Client: A methionine right after a run of three glycines marks the site on my target, the bacterial nucleoid-associated protein IME97_10130.

The target sequence is: MDMNAIMRQAQEMQQKMSQVQEELAGKTVTASVGGGMVTATVNGKNELLSLQIEKEVIDPEDPAMLEDLVVSAVNEALRKAQAMAQSEMRKLTGGMNIPGLS

My starting antibody Fv is: VH: QVQLQQSGPRLVRPSQTLSLTCAISGDSVNSDDVYWSWIRQSPSRGLEWLGRTFLSTTWDNEYAVSVKSRITVNPDTSRNQFTLQLNSVTPEDTALYYCARELGRGSGASFDYWGQGTLVTVSS VL: QSALTQPASVSGSPGQSITISCTGTSSGKVYINLATWYQQHPDKAPKVLLYYVKKRASGVSSRFSGSKSGNTASLTISGLQAEDQADYHCSSIASANDLVFGGGTKLTVL

Co-folded model of the target and the binder:
Amino acid sequence: MDMNAIMRQAQEMQQKMSQVQEELAGKTVTASVGGGMVTATVNGKNELLSLQIEKEVIDPEDPAMLEDLVVSAVNEALRKAQAMAQSEMRKLTGGMNIPGLS
Amino acid sequence: QVQLQQSGPRLVRPSQTLSLTCAISGDSVNSDDVYWSWIRQSPSRGLEWLGRTFLSTTWDNEYAVSVKSRITVNPDTSRNQFTLQLNSVTPEDTALYYCARELGRGSGASFDYWGQGTLVTVSS
Amino acid sequence: QSALTQPASVSGSPGQSITISCTGTSSGKVYINLATWYQQHPDKAPKVLLYYVKKRASGVSSRFSGSKSGNTASLTISGLQAEDQADYHCSSIASANDLVFGGGTKLTVL
Repeated sequence: MDMNAIMRQAQEMQQKMSQVQEELAGKTVTASVGGGMVTATVNGKNELLSLQIEKEVIDPEDPAMLEDLVVSAVNEALRKAQAMAQSEMRKLTGGMNIPGLS
Repeated sequence: QVQLQQSGPRLVRPSQTLSLTCAISGDSVNSDDVYWSWIRQSPSRGLEWLGRTFLSTTWDNEYAVSVKSRITVNPDTSRNQFTLQLNSVTPEDTALYYCARELGRGSGASFDYWGQGTLVTVSS
Repeated sequence: QSALTQPASVSGSPGQSITISCTGTSSGKVYINLATWYQQHPDKAPKVLLYYVKKRASGVSSRFSGSKSGNTASLTISGLQAEDQADYHCSSIASANDLVFGGGTKLTVL
């Protein structure tokens, strides 16, 4: 394999990886906790996009309940997003995990 | 009207697997925003939620901490039913087992339709 | 050990009001705002009465009402009738998605 062919293969892989990363920004996952009381939506780049909070857990006399549910929903949504990103990148690399996506 | 019909053996020997089936009519096991749960009831422990299956983006499960190492709840969309498997049973698993539809997001965490109950005895 | 505690029994005479308590215990974190109440007659499955502490399920009489104070949810039955004699269970959510029941309360109508 000559040097020009090696450089071309590296450029093609970088382009595919950039494409997957852009596609991940457009992919979302959700997680709900408290029997559906709090729902978090994140994208494949681990950005929190929205929270949906039902009125019944908004209680000024017990803010810890809402705080706990929000933390739980966001962390679970992030876990799902990391699994999705790993799955999408694994398809590109033929089953190899990519360090730093977790 | 939603109806849940249970079936399965009523006597199970210790160390075996307890298997029950819940057939659904008037609804679909893959309906949005509902969960499909198993609950058991005994004189010593009262009502005890065991676990659920539900469809979000994909099929998912949540299990009670007390049984999570031994339990599996599976949907069967082709037969419109869901199942319970509880492994390695002991006499302490003797109970009246119910399946139930669990209302999900926006509708409270409540069980609005229940199966008829199956008394399962775990004994030699 | 249930994360929710109910009295084992309560009694009342026809026409009276009675209240059944459901209290979160120190053994578990319980979201009392999600308390749900069930009525269970002998040899029947439970039937939901209230959810979100005080919202009545469809077809449930306004004689059943709910409230909360601190870590305690309460079911009140007014105008007690003979058919109200049953077991009553509360439930809620613990640890994000773990559903728990109280031990149940037997109501006797005298």

How do they meet?

Consultant: Every structure and binding effect we discuss is computed rather than measured. H: and L: mark the antibody's heavy and light chains, unprefixed residues are the target's, and numbering is sequential along each chain.

The light chain makes the starting interface. Around the glycine loop, L:L34 lies against G34 and M37, while L:A96 and L:N97 hydrogen-bond to the G34 backbone. L:Y31 rests on the helix bearing M65, D68 and L69, and L:K55 and L:K68 form salt bridges with E56 and D59, respectively.

Client: What does the first step, H:S56L/H:T58E, do?

Consultant: It is predicted to improve binding and becomes the baseline. H:S56 has no stable contact, whereas leucine lies across T30, A31 and S32, plausibly burying strand surface that serine is too small to cover. Position H:58 stays unengaged. The pose also shifts: H:Y35 meets G35 and hydrogen-bonds to S32 and the G36 backbone, while L:A96 and L:N97 lose their bonds to G34. Neither replacement can take sole credit.

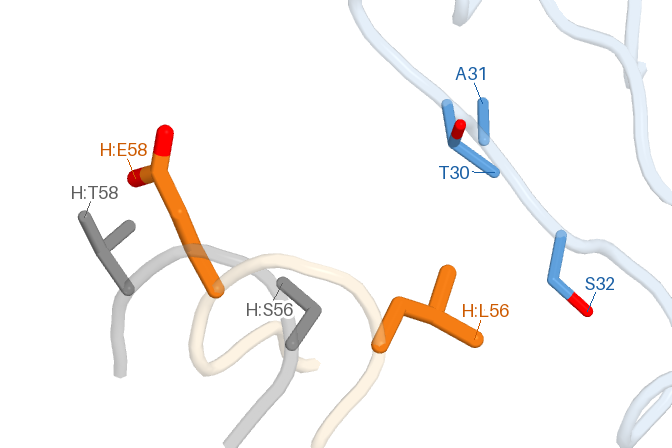
H:S56L/H:T58E beside T30, A31 and S32, with old side chains gray, new ones orange and target residues blue. Only one of the repeated predictions is pictured each time, with dashes for its possible hydrogen bonds; a bond that most other predictions lack is treated as absent in the text.

Client: How about H:A109G/L:I93L/L:N97T?

Consultant: Predicted affinity is about the same, so the baseline stays. Glycine gives up H:A109's faint contact with G34 and M37, leucine sits against G34 as L:I93 does, and threonine loses L:N97's hydrogen bond to S72. Elsewhere, L:A96 regains V33 and its backbone bond to G34, while H:G106 loses a backbone bond to E54. The gains and losses may cancel.

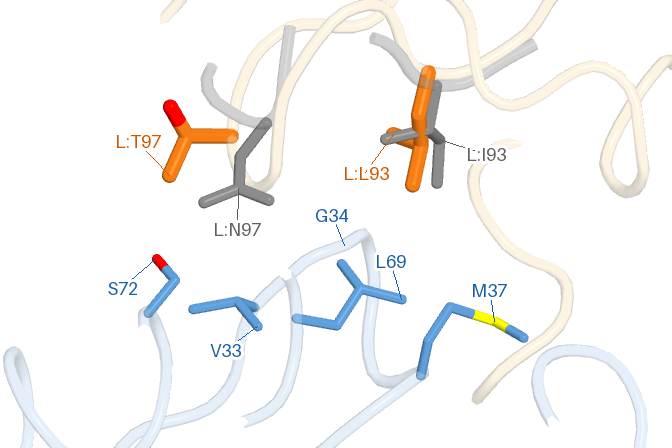
L:I93L/L:N97T with V33, G34, M37, L69 and S72.

Client: And L:L34M/L:Y52K?

Consultant: That pair scores below the baseline and is dropped. Methionine keeps leucine's contact with M37 but trades V57 for E56. Lysine lies against E56, as tyrosine does, and adds a salt bridge. However, L:N33 lets go of D59 and M65, and H:Y35 loses its bond to S32. An exposed charge pair competes with water, so it may not repay those losses.

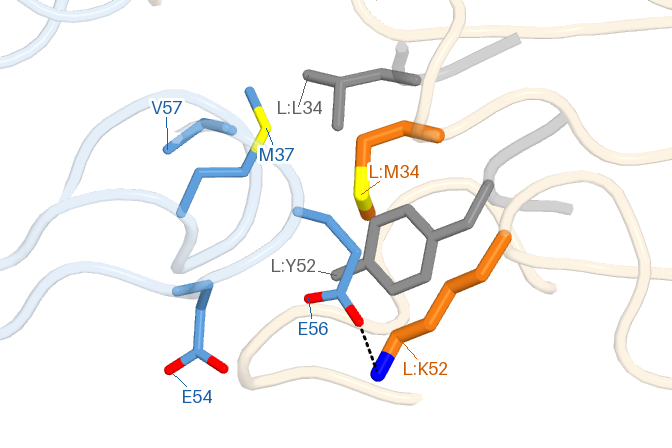
L:L34M/L:Y52K near M37, E54, E56 and V57.

Client: What happens with H:R52K/H:R105K?

Consultant: Predicted binding is weaker, and both arginines stay. Either residue at H:52 only grazes G35. H:R105 hydrogen-bonds to Q52, whereas lysine settles against E54, and the neighboring H:G106 loses its backbone bond to E54. Since the charge is preserved, arginine's broader hydrogen-bonding group may be what matters.

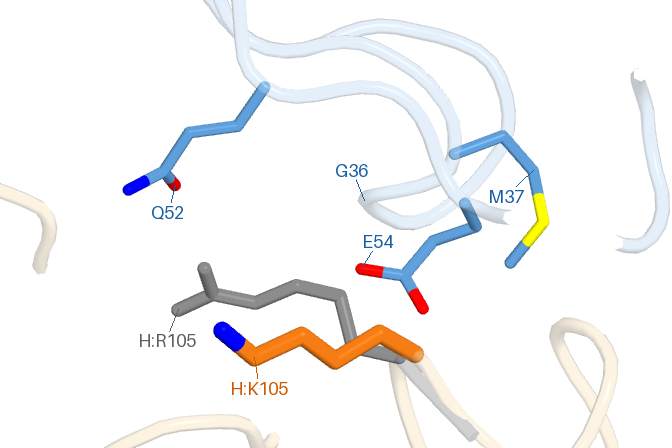
H:R105K with G36, M37, Q52 and E54.

Client: Where does H:L56S/H:S107G/L:I93L land?

Consultant: It scores about level with the baseline, and nothing is carried forward. Serine only brushes T30 where leucine spans the strand, but H:T57 moves against T30, perhaps compensating. Position H:107 has no lasting contact either way, and L:93 still meets G34. The bonds from H:Y35 to S32 and H:G106 to E54 disappear, so neither they nor H:L56 seem indispensable in this combination.

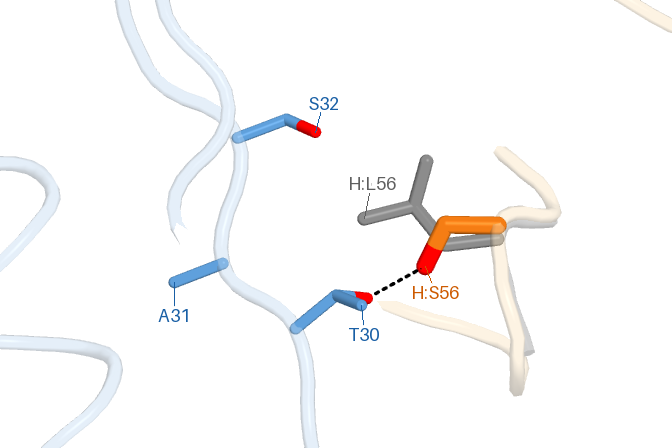
H:L56S beside T30, A31 and S32.

Client: What comes of H:Y35T/H:R105Y/L:K29N?

Consultant: Predicted affinity decreases sharply, and the step is discarded. In the baseline, H:Y35 lies on G35 and G36 and bonds to S32 and the G36 backbone, H:R105 bonds to Q52, and L:K29 pairs with D68. The variant has no reliable pose, so its contacts are unknown. Glycines leave backbone exposed for a flat ring to cover, which threonine probably cannot do, but any of these replacements could contribute.

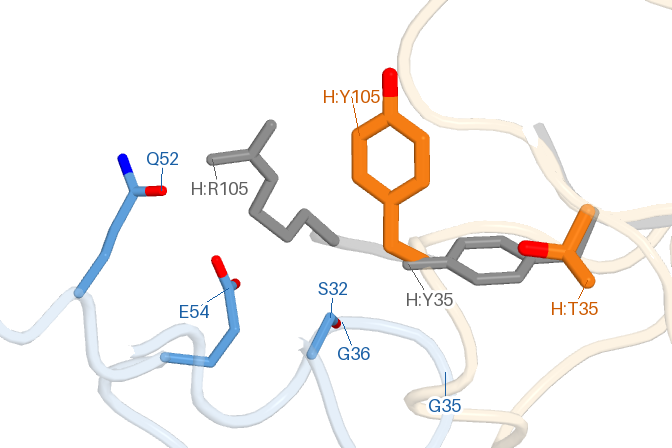
H:Y35T/H:R105Y overlaid on the earlier design's pose, with S32, G35, G36, Q52 and E54.

Client: And the pair H:F54Y/H:L56S?

Consultant: It is predicted to bind worse, so the baseline holds. Tyrosine at H:54 only skims S32, just like phenylalanine. Serine again surrenders most of leucine's strand contact, and H:Y35 loses its bond to S32, although L:N97 regains the G34 backbone. This time H:T57 gains no contact, which might explain the difference from the earlier H:L56S step, but H:F54Y could also carry a cost.

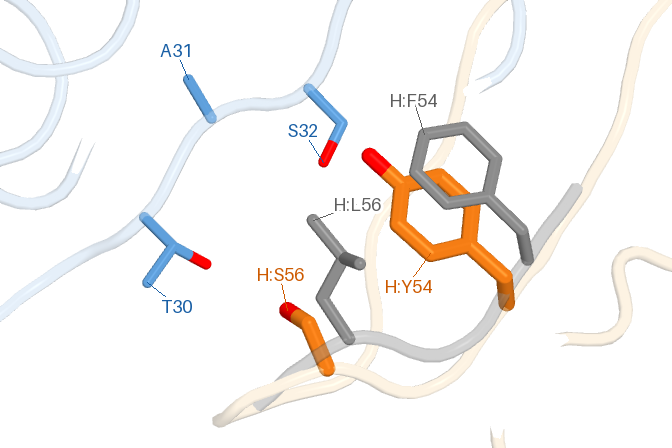
H:F54Y/H:L56S next to T30, A31 and S32.

Client: How does H:L55Y/L:G28A/L:A96V fare?

Consultant: Predicted affinity increases, and all three replacements enter the baseline. Positions H:55 and L:28 make no stable contact before or after. L:A96 has none in the previous baseline either, but valine nestles among V33, D68, L69 and S72, with its backbone bonded to that of G34. A small branched hydrophobic group appears to suit this space between loop and helix, though it is not tested alone. L:Y52 also gains a hydrogen bond to E54 and L:N97 bonds to the G34 backbone, while L:I93 leaves G34.

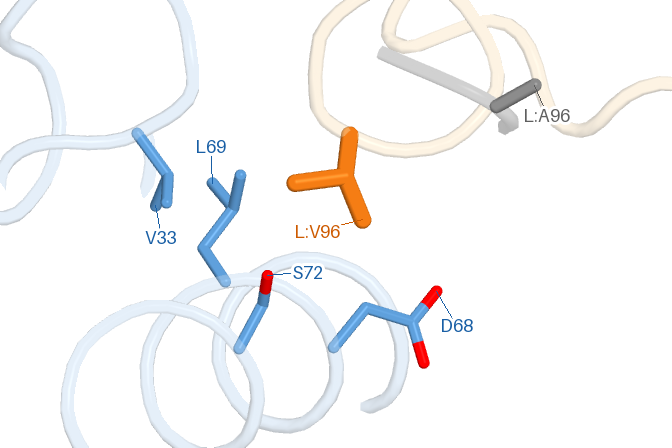
L:A96V among V33, D68, L69 and S72, with the old binder overlaid on the new pose.

Client: What about H:L56I/H:T57V/H:A109R?

Consultant: This step scores far below the new baseline and is dropped. Isoleucine barely reaches T30, perhaps because branching near the backbone prevents leucine's fit along the strand. Valine lacks threonine's hydroxyl, and H:T57's packing and hydrogen bond to the T30 backbone vanish. Arginine turns alanine's glancing contacts with G35 and M37 into close ones and bonds to the G35 backbone. It may crowd H:Y35, however, which loses its bonds to S32 and G36. L:K29 also loses its salt bridge, which in this baseline is with D62.

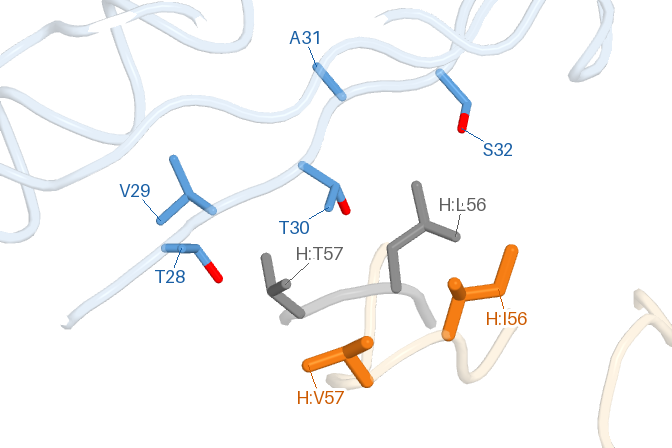
H:L56I/H:T57V along target residues T28 through S32.

Client: What is the prediction for H:D60W/L:Y31R?

Consultant: Predicted binding is much weaker, and neither replacement is kept. H:D60 forms a salt bridge with K80 while sitting near the like-charged E76. L:Y31 covers M65 and L69 and hydrogen-bonds to D68. No trustworthy pose emerges for the variant, so I can only infer the cause: tryptophan cannot supply the salt bridge, and arginine probably covers the hydrophobic helix surface less well than a ring.

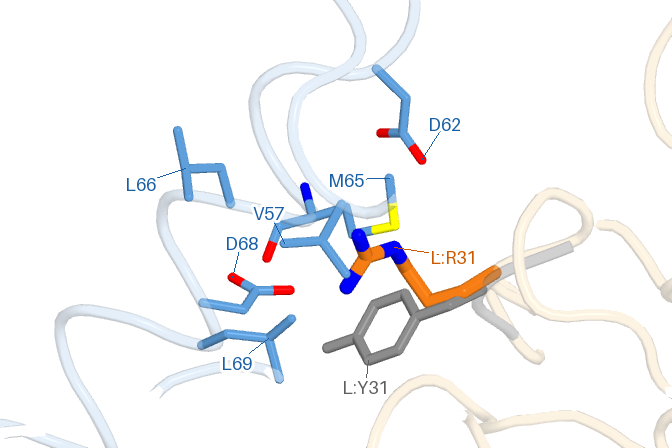
L:Y31R overlaid on the earlier design's pose, near D62, M65, D68 and L69.

Client: And if the step is H:Y35T/L:N97L?

Consultant: It is predicted to impair binding severely, so the baseline stands. Threonine hardly reaches G35 and makes none of tyrosine's bonds to S32 and G36. Leucine retains L:N97's contact with V33 but has no amide to bond to the G34 backbone. Both changes seem to loosen the hold on the glycine loop. L:N33 and L:I93 gain packing on D59 and M37, respectively, but the links from H:G106 to E54, L:Y31 to L69 and L:N33 to the E56 backbone go.

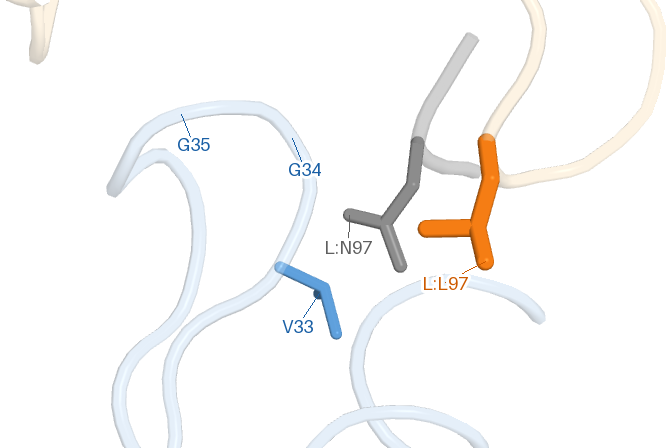
L:N97L beside V33, G34 and G35.

Client: How does L:Y31N/L:Y52F compare?

Consultant: It is predicted to bind far worse and is set aside. Its pose is too uncertain to read contacts from. Asparagine is probably too short to cover M65 and L69 while reaching D68, as L:Y31 does. Phenylalanine could preserve L:Y52's packing on M37 and E56, but lacks the hydroxyl that bonds to E54. The two effects cannot be separated here.

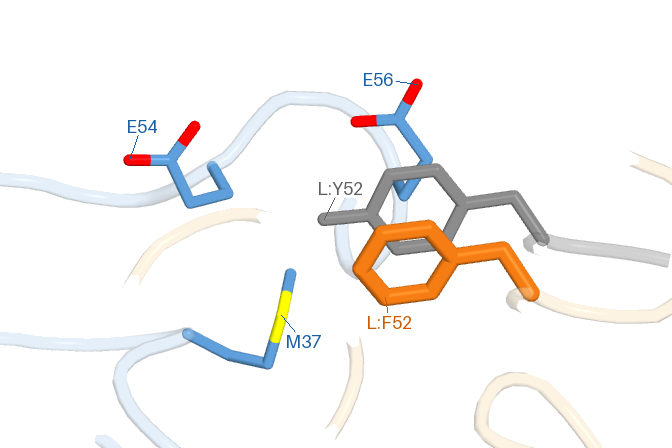
L:Y52F with M37, E54 and E56.

Client: What does H:T57S/L:V96Y do?

Consultant: Predicted affinity decreases, leaving the baseline in place. Serine keeps a hydroxyl yet loses threonine's hydrogen bond and most of its contact with T30, so the methyl group may help position it. Tyrosine loses valine's contacts with V33, D68, L69 and S72 and the backbone bond to G34, presumably because the ring is too large for that space. L:I93 returns to G34, while L:K29 parts from D62.

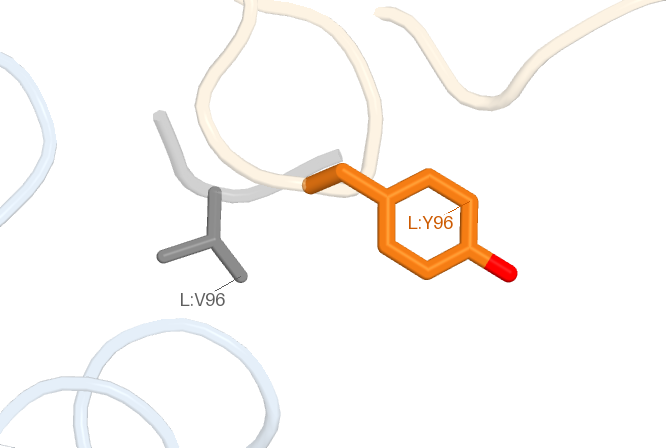
L:V96Y with the old binder overlaid on the new pose and no target residue close enough to draw.

Client: And H:L56F/L:Y31W?

Consultant: That pair scores far below the baseline and is not kept. Phenylalanine has no stable contact where leucine covers T30, A31 and S32. Tryptophan lies on M65, D68 and L69, but without tyrosine's hydrogen bond to D68. H:Y35 loses S32, G35 and G36, although L:I93 meets G34 and L:N97 bonds to the S32 backbone. The bulkier side chains may disturb how the antibody sits around the loop.

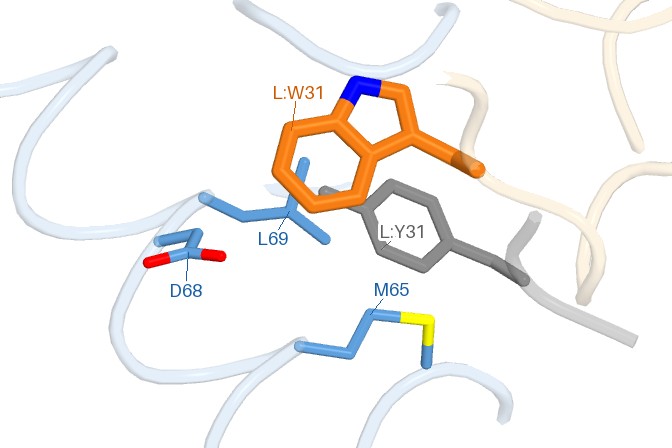
L:Y31W beside M65, D68 and L69.

Client: What happens with H:D60E/H:S107G?

Consultant: Predicted binding is stronger, and both replacements join the baseline. Glutamate keeps aspartate's salt bridge with K80 but is no longer close to E76, so its extra length may relieve repulsion. Neither serine nor glycine at H:107 has a stable target contact, so any contribution there is unexplained by contacts.

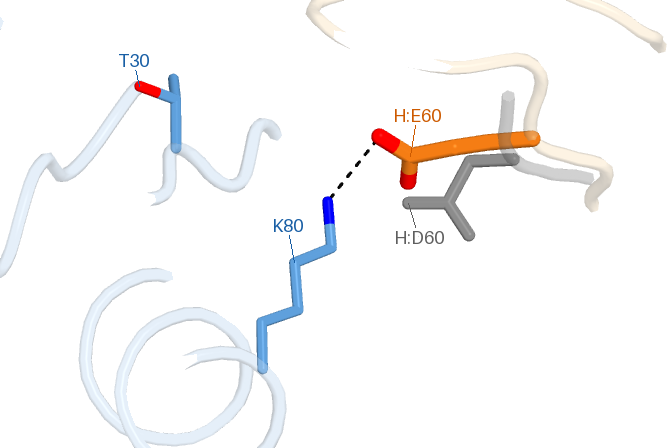
H:D60E with T30 and K80.

Client: Which design is best overall?

Consultant: The one carrying H:L55Y/H:S56L/H:T58E/H:D60E/H:S107G/L:G28A/L:A96V. It is predicted to bind far better than the start, with moderate confidence in its modelled interface.

Its sequence is: VH: QVQLQQSGPRLVRPSQTLSLTCAISGDSVNSDDVYWSWIRQSPSRGLEWLGRTFYLTEWENEYAVSVKSRITVNPDTSRNQFTLQLNSVTPEDTALYYCARELGRGGGASFDYWGQGTLVTVSS VL: QSALTQPASVSGSPGQSITISCTGTSSAKVYINLATWYQQHPDKAPKVLLYYVKKRASGVSSRFSGSKSGNTASLTISGLQAEDQADYHCSSIASVNDLVFGGGTKLTVL

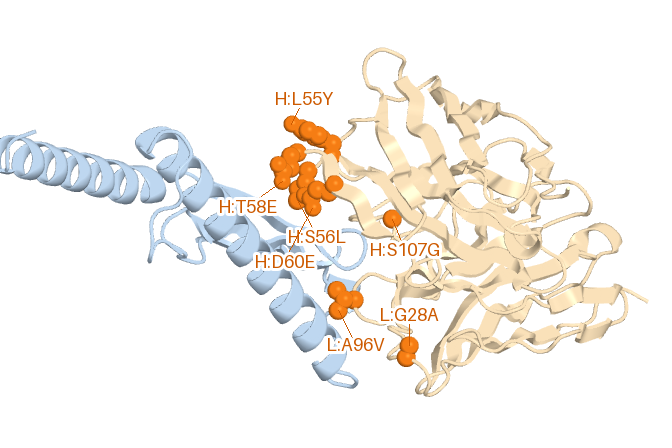
The whole final complex, with the target pale blue, the binder pale orange and side chains that differ from the start as orange spheres.

Client: So what does this target want from a binder?

Consultant: The predictions favor a close fit around the glycine loop, with hydrogen bonds to its backbone: tyrosine at H:35, compact valine at L:96 and asparagine at L:97. On either side, they favor leucine at H:56 and threonine at H:57 by the strand, and tyrosine at L:31 to cover the helix while bonding to D68. L:L34 and L:Y52 provide hydrophobic cover for M37.

The acidic residues take positive partners, with H:R105 at E54, L:K55 at E56, L:K68 at D59 and L:K29 at D62, while K80 takes glutamate at H:60.

The predictions disfavor combinations that replace those interface tyrosines, put rings at H:56 or L:96, or gain a new contact at the expense of existing ones. Because every step changes more than one residue, these preferences for individual positions remain inferences.